# Substitutions in a nanobody designed against a nuclear transport factor 2 family protein

The target was a nuclear transport factor 2 family protein from Gammaproteobacteria.

Target sequence: MSDEAKIRKIMELYTIGTYEGDANKLHQSFHPKAVMNGYLMGELMIATPDPFIEEMCKAPIKNATTDYKGEITYIDIAGKVATVILKEIGFPGGLSFTNYFHLIDDGSGWKIISKAFNSTP

Starting nanobody, numbered sequentially rather than by an antibody scheme: QVQLQESGGGLVQPGGSLTLSCAASGYTSGILIMGWFRQAPGKENEGVAAISVKYGSTTYADSVKGRFTISRDNAKDTVYLRMNSLKPEDTAIYYCASLTILPNGRGFKRYWGQGTQVTVSS

Modelled complex:
Amino acid sequence: MSDEAKIRKIMELYTIGTYEGDANKLHQSFHPKAVMNGYLMGELMIATPDPFIEEMCKAPIKNATTDYKGEITYIDIAGKVATVILKEIGFPGGLSFTNYFHLIDDGSGWKIISKAFNSTP
Amino acid sequence: QVQLQESGGGLVQPGGSLTLSCAASGYTSGILIMGWFRQAPGKENEGVAAISVKYGSTTYADSVKGRFTISRDNAKDTVYLRMNSLKPEDTAIYYCASLTILPNGRGFKRYWGQGTQVTVSS
Repeated sequence: MSDEAKIRKIMELYTIGTYEGDANKLHQSFHPKAVMNGYLMGELMIATPDPFIEEMCKAPIKNATTDYKGEITYIDIAGKVATVILKEIGFPGGLSFTNYFHLIDDGSGWKIISKAFNSTP
Repeated sequence: QVQLQESGGGLVQPGGSLTLSCAASGYTSGILIMGWFRQAPGKENEGVAAISVKYGSTTYADSVKGRFTISRDNAKDTVYLRMNSLKPEDTAIYYCASLTILPNGRGFKRYWGQGTQVTVSS
């Protein structure tokens, strides 16, 4: 399996995990030391994936809507690091996100090491 | 730090209407989204409707689209759920919830009210 295919599977764990509220899939997609920073409805967040994973599991999107969709619009791979841009739509509250991901293969497989995001609105 | 108090539940006949309200207090300046969830006995908690505090945009579960309307009174930190054309399947405890940014931007958390019972039966 190519590195691009492996990265796309990691992003699938992230999108399916987000939609279903599946903590196992979300934890598998993120590196244990990953950071998650960005702007949520104009408010700055400097955090880790754990608060996000906890809230997705408490209130899974699938229980409110079937409109959720994630789409990769960019992948670039340089050796054992990569950048992915993922556009997400269909969150409760009418939210969409642009996500800038960095991934790394630290010898244990590809994982998300960083997520920088901005919500719309 | 956010307290949510629901009211307006009750018994209603099929086809009837109810309006639920939810008043928020405490750390209300951090509330980003308010909304409603419901849970029938033996079933999973289901998101019903949500409204963005700042932007007013709304979303609805497919099962309630066209029948339920969420709205907000910004001056009173209160959201409403107008429920029309009620069906027996709408019978549940309805919970108000807020998605609230934590102080200093360290994350976000969902806060829950105590619930109000809605029963639709003939």

All structures and effects on binding described here were predicted by computation, not measured.

## The CDR3 aromatic residue and the CDR2 loop

The first mutant changed F to V at position 108 in the nanobody's CDR3, and it came out behind the starting design in the prediction. F108 had nestled against target L40, M45, F52 and E55, a largely hydrophobic patch. The mutant could not be placed reliably on the target, perhaps because valine is too short to span that patch.

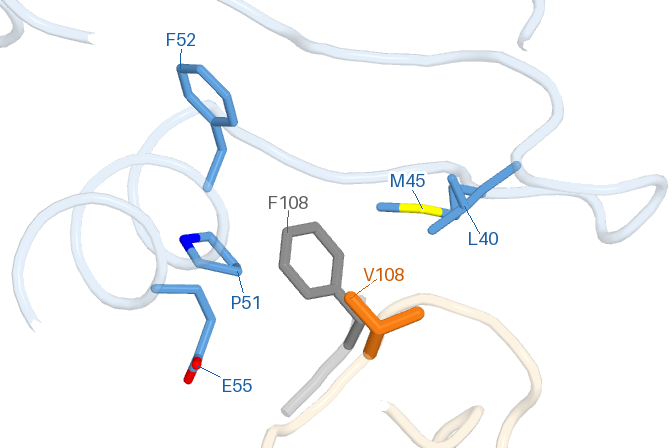
F to V at position 108, with the old side chain in gray, the new one in orange and target L40, M45, P51, F52 and E55 in blue. These views use one predicted model apiece and draw its polar contacts as dashes; only those that persist from model to model count as bonds in the text.

Changing S to D at position 57 in CDR2 left predicted affinity about the same. The serine had only grazed target G93, and the aspartate found no lasting partner, so little was lost or gained.

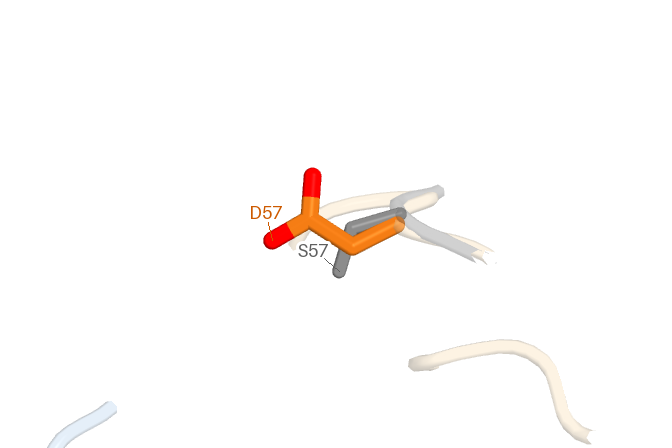
S to D at position 57, with no target residue near enough to be drawn.

K to S at position 54, also in CDR2, came out level with the starting design in the prediction. The lysine had just reached target M41. In a shifted pose, S54 hydrogen-bonded to target E43 through both side chain and backbone, and binder L32 and V53 also engaged E43. Losses elsewhere may have offset these gains, including the contact of binder L32 with target L40 and the hydrogen bond from binder E44 to target N63.

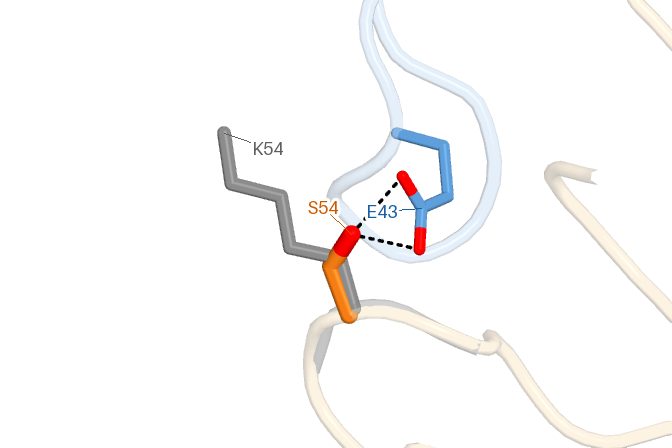
K to S at position 54, beside target E43.

With S to F at position 57, predicted affinity was essentially unchanged. The ring rested on target P121 in place of the serine's faint contact with G93, but this packing brought no clear benefit.

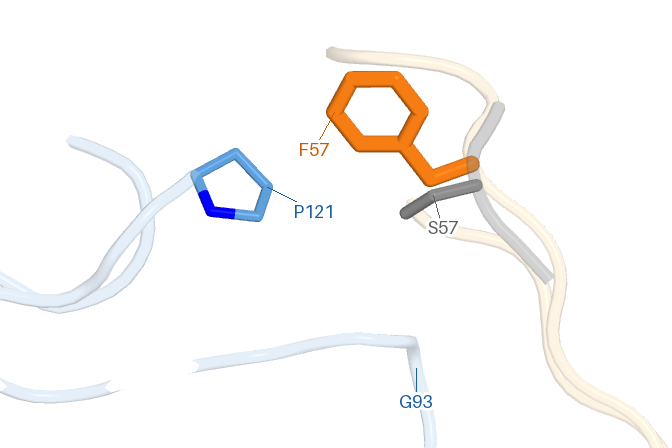
S to F at position 57, with target G93 and P121.

The substitution of S to W at position 52 in CDR2 was predicted to destabilize the complex. Where serine had skimmed target M41, tryptophan lay against M41, P92 and G93. However, binder framework residues E44 and N45 lost their hydrogen bonds to target N63, suggesting that the bulky indole disturbed the fit elsewhere.

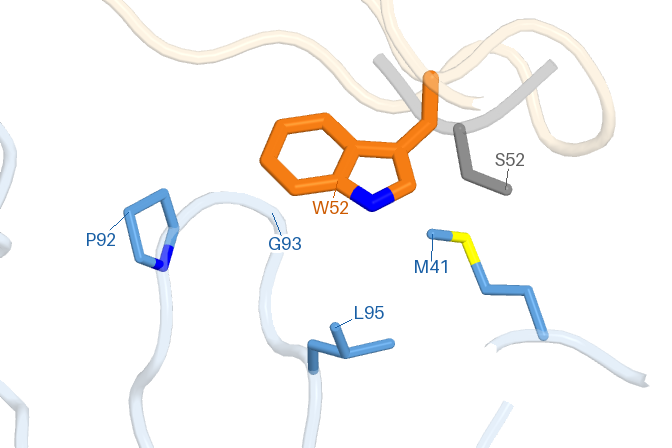
S to W at position 52, among target M41, P92, G93 and L95.

## Around target L40 and M41

Changing F to N at position 108 made predicted affinity fall sharply. The phenylalanine's packing against target L40, M45, F52 and E55 gave way to an uncertain binding mode. A small polar amide is probably a poor match for so nonpolar a surface.

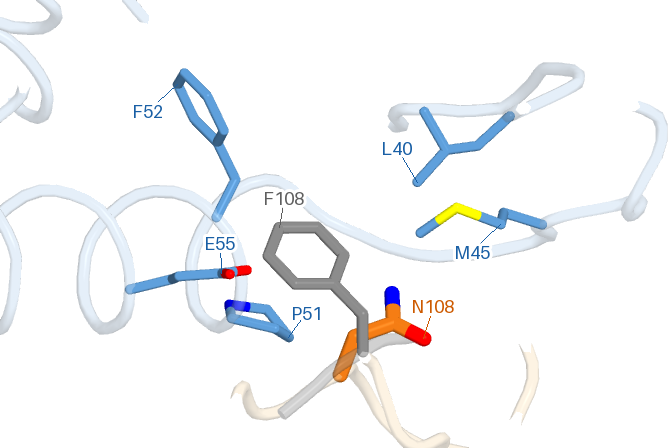
F to N at position 108, with target L40, M45, P51, F52 and E55.

The mutant with K to F at position 54 came out far behind in the prediction. It had no dependable pose, although the lysine had made only marginal contact with target M41 and serine had been tolerated here. The contacts did not explain the loss.

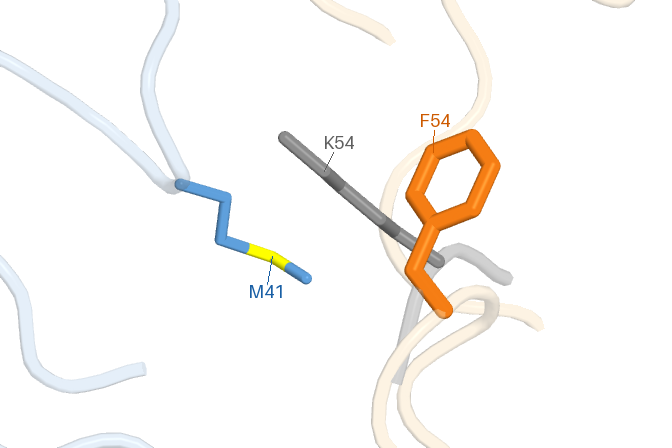
K to F at position 54, near target M41.

For L to Y at position 32 in CDR1, predicted affinity was much lower. The leucine had sat against target L40 and M41, whereas the mutant could not be positioned with confidence. A larger, rigid ring bearing a hydroxyl may not fit this aliphatic contact.

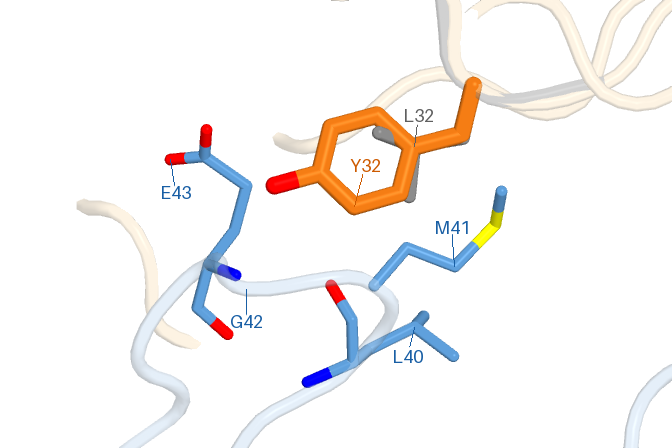
L to Y at position 32, with target L40, M41, G42 and E43.

## CDR2 and CDR3 along the target's loops and strands

A to I at position 50 in CDR2 made no appreciable difference to predicted affinity. Alanine had scarcely reached target G93, while isoleucine packed against P92. Binder T59 stopped packing against target G93, however, and binder F108 lost target L40, so the changes may have cancelled out.

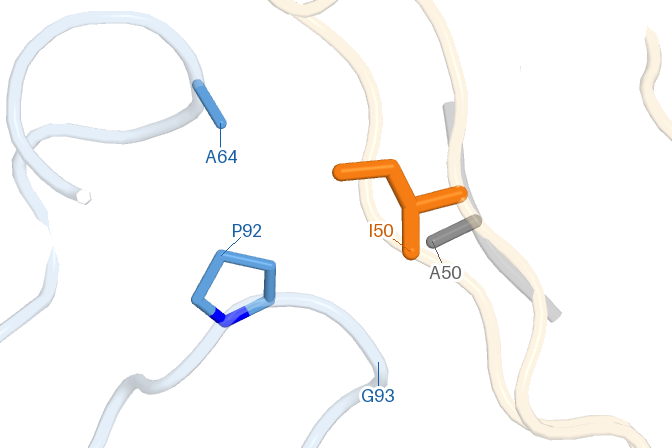
A to I at position 50, with target A64, P92 and G93.

After the substitution of R to S at position 106 in CDR3, predicted affinity fell. The arginine had only brushed target I46, A47 and P51, yet the mutant's placement was uncertain. Such light contacts did not readily account for the result, though arginine might help position neighbouring G105, whose backbone hydrogen-bonded to that of target I46.

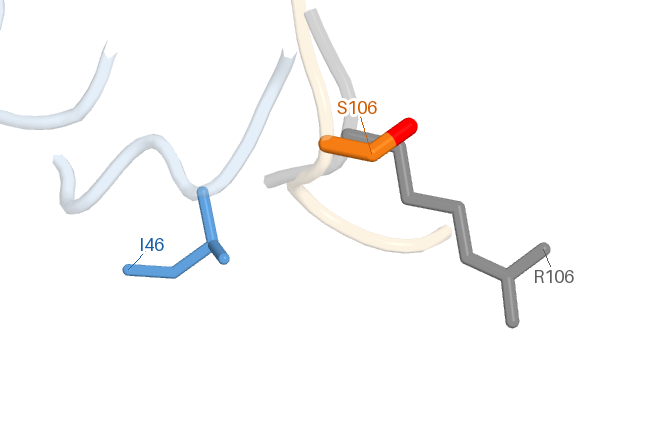
R to S at position 106, beside target I46.

F to R at position 108 was predicted to destabilize the complex severely. No reliable pose emerged to replace the ring's contacts with target L40, M45, F52 and E55. Although E55 offered an opposite charge, burying arginine among the hydrophobic residues was probably too costly. The starting design remained the running best.

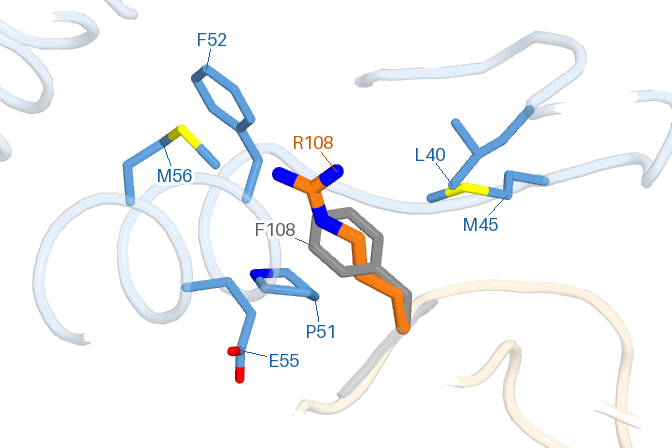
F to R at position 108, with target L40, M45, P51, F52, E55 and M56.

The mutant with S to I at position 57 came out ahead in the prediction and became the running best. Isoleucine exchanged the serine's glancing contact with target G93 for packing against P121, and binder F108 additionally reached target M56. Phenylalanine had also met P121 without benefit, so the compact, branched shape may have mattered more than hydrophobic contact alone.

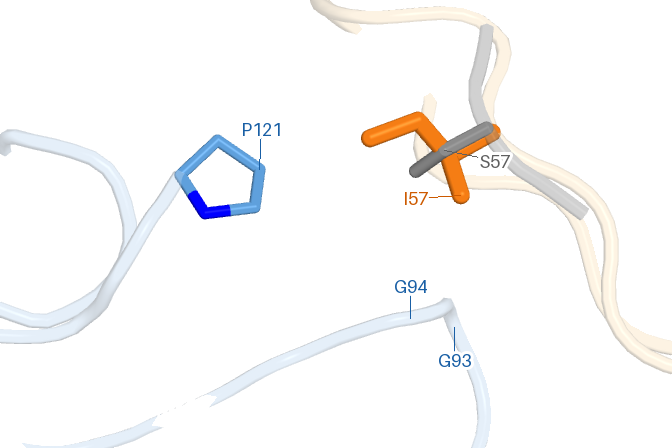
S to I at position 57, with target G93, G94 and P121.

## CDR3 and the target helix bearing E55

On the I57 background, F to Q at position 108 lowered predicted affinity. Phenylalanine had covered target L40, M45, F52, E55 and M56. In a different pose, glutamine lay against M45 and I46 and hydrogen-bonded to the I46 backbone, which apparently did not make up for the lost packing. F108 was kept.

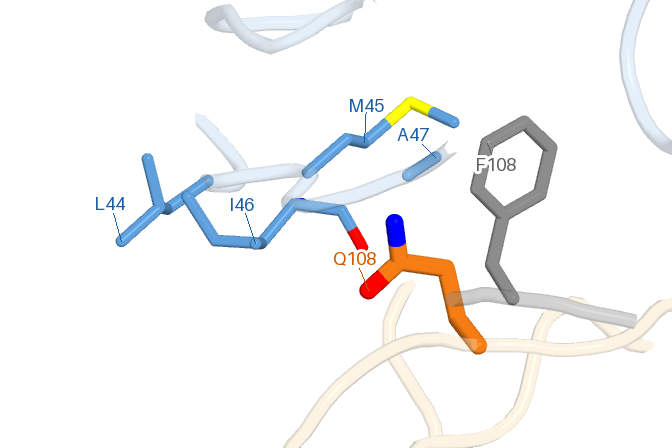
F to Q at position 108, with target L44, M45, I46 and A47.

With R to H at position 110 in CDR3, predicted affinity rose, and H110 joined I57 in the running best. Arginine had made a backbone hydrogen bond to target E55 and rested on A59. Histidine kept these contacts while adding a side-chain hydrogen bond and packing against E55, suggesting that the compact polar ring suited this helix surface. Elsewhere, binder F37 met target A64, binder E44 lost its hydrogen bond to target N63, and binder K109 approached the like-charged target K58.

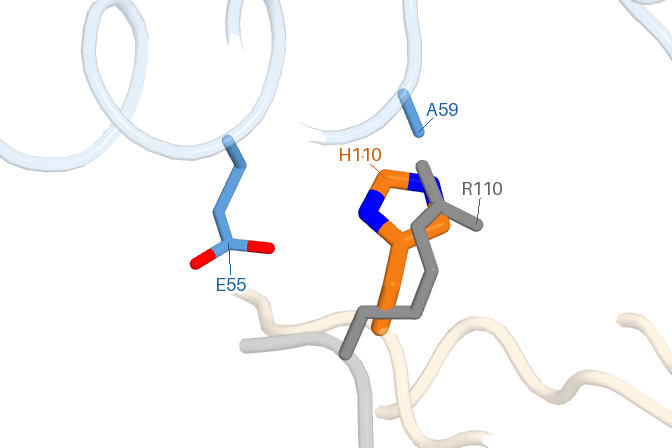
R to H at position 110, with target E55 and A59.

## Between target M41 and G93

S to N at position 52 was predicted to stabilize the complex and was carried forward with I57 and H110. Serine had only skirted target M41 and G93, whereas asparagine packed against both and hydrogen-bonded to the G93 backbone. Binder N45 gained a backbone hydrogen bond to target N63, while binder I33 lost target M41 and binder F37 lost target A64. Given the tryptophan result, this site seemed to favor a modest polar extension over bulk.

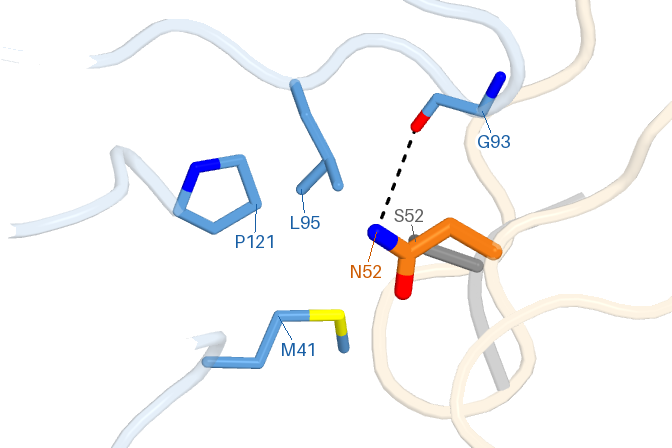
S to N at position 52, with target M41, G93, L95 and P121.

I to M at position 33 in CDR1 came out about even with the running best in the prediction and was not retained. Methionine kept the isoleucine's contact with target L95 and extended to P92 and G93. Binder N52 lost its hydrogen bond to G93 and binder Y55 lost target M41, which plausibly offset the extra packing.

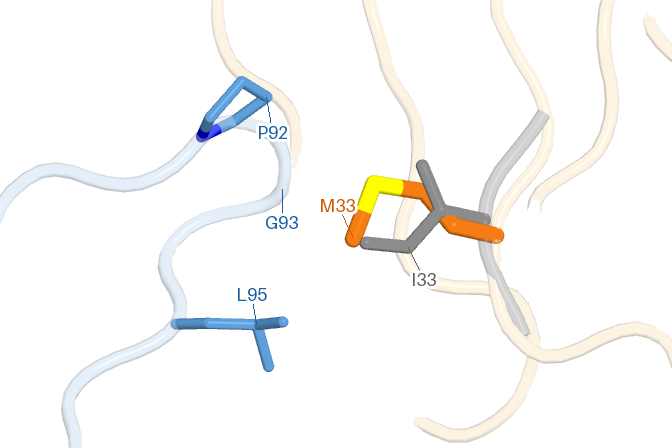
I to M at position 33, with target P92, G93 and L95.

## The interface as a whole

The best design overall combined S to N at position 52, S to I at position 57 and R to H at position 110. Its interface was modelled with confidence, and its predicted affinity was far higher than that of the starting design.

Final sequence: QVQLQESGGGLVQPGGSLTLSCAASGYTSGILIMGWFRQAPGKENEGVAAINVKYGITTYADSVKGRFTISRDNAKDTVYLRMNSLKPEDTAIYYCASLTILPNGRGFKHYWGQGTQVTVSS

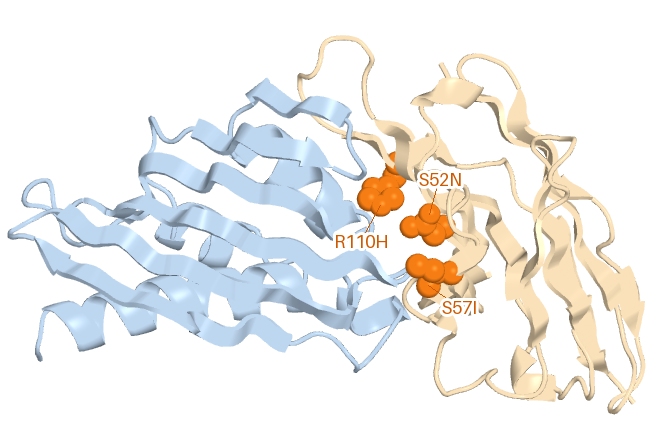
The final complex, with the target in pale blue, the binder in pale orange and the substituted side chains N52, I57 and H110 as orange spheres.

The predictions favored a hydrophobic core with binder F108 against target L40, M45 and F52, and binder L32 against target L40 and M41. Around it, they favored moderately sized side chains: an amide at position 52 that reached the target G93 backbone, a branched aliphatic residue at 57 against target P121, and histidine at 110 against target E55 and A59. The final model also contained backbone hydrogen bonds from binder G105 to target I46 and from binder N45 and G47 to target N63, although these positions were never varied.

The predictions disfavored small, polar or charged replacements for F108, as well as tyrosine at 32, tryptophan at 52, phenylalanine at 54 and serine at 106. New contacts alone did not ensure higher predicted affinity, and each had to be weighed against what was lost elsewhere in the interface.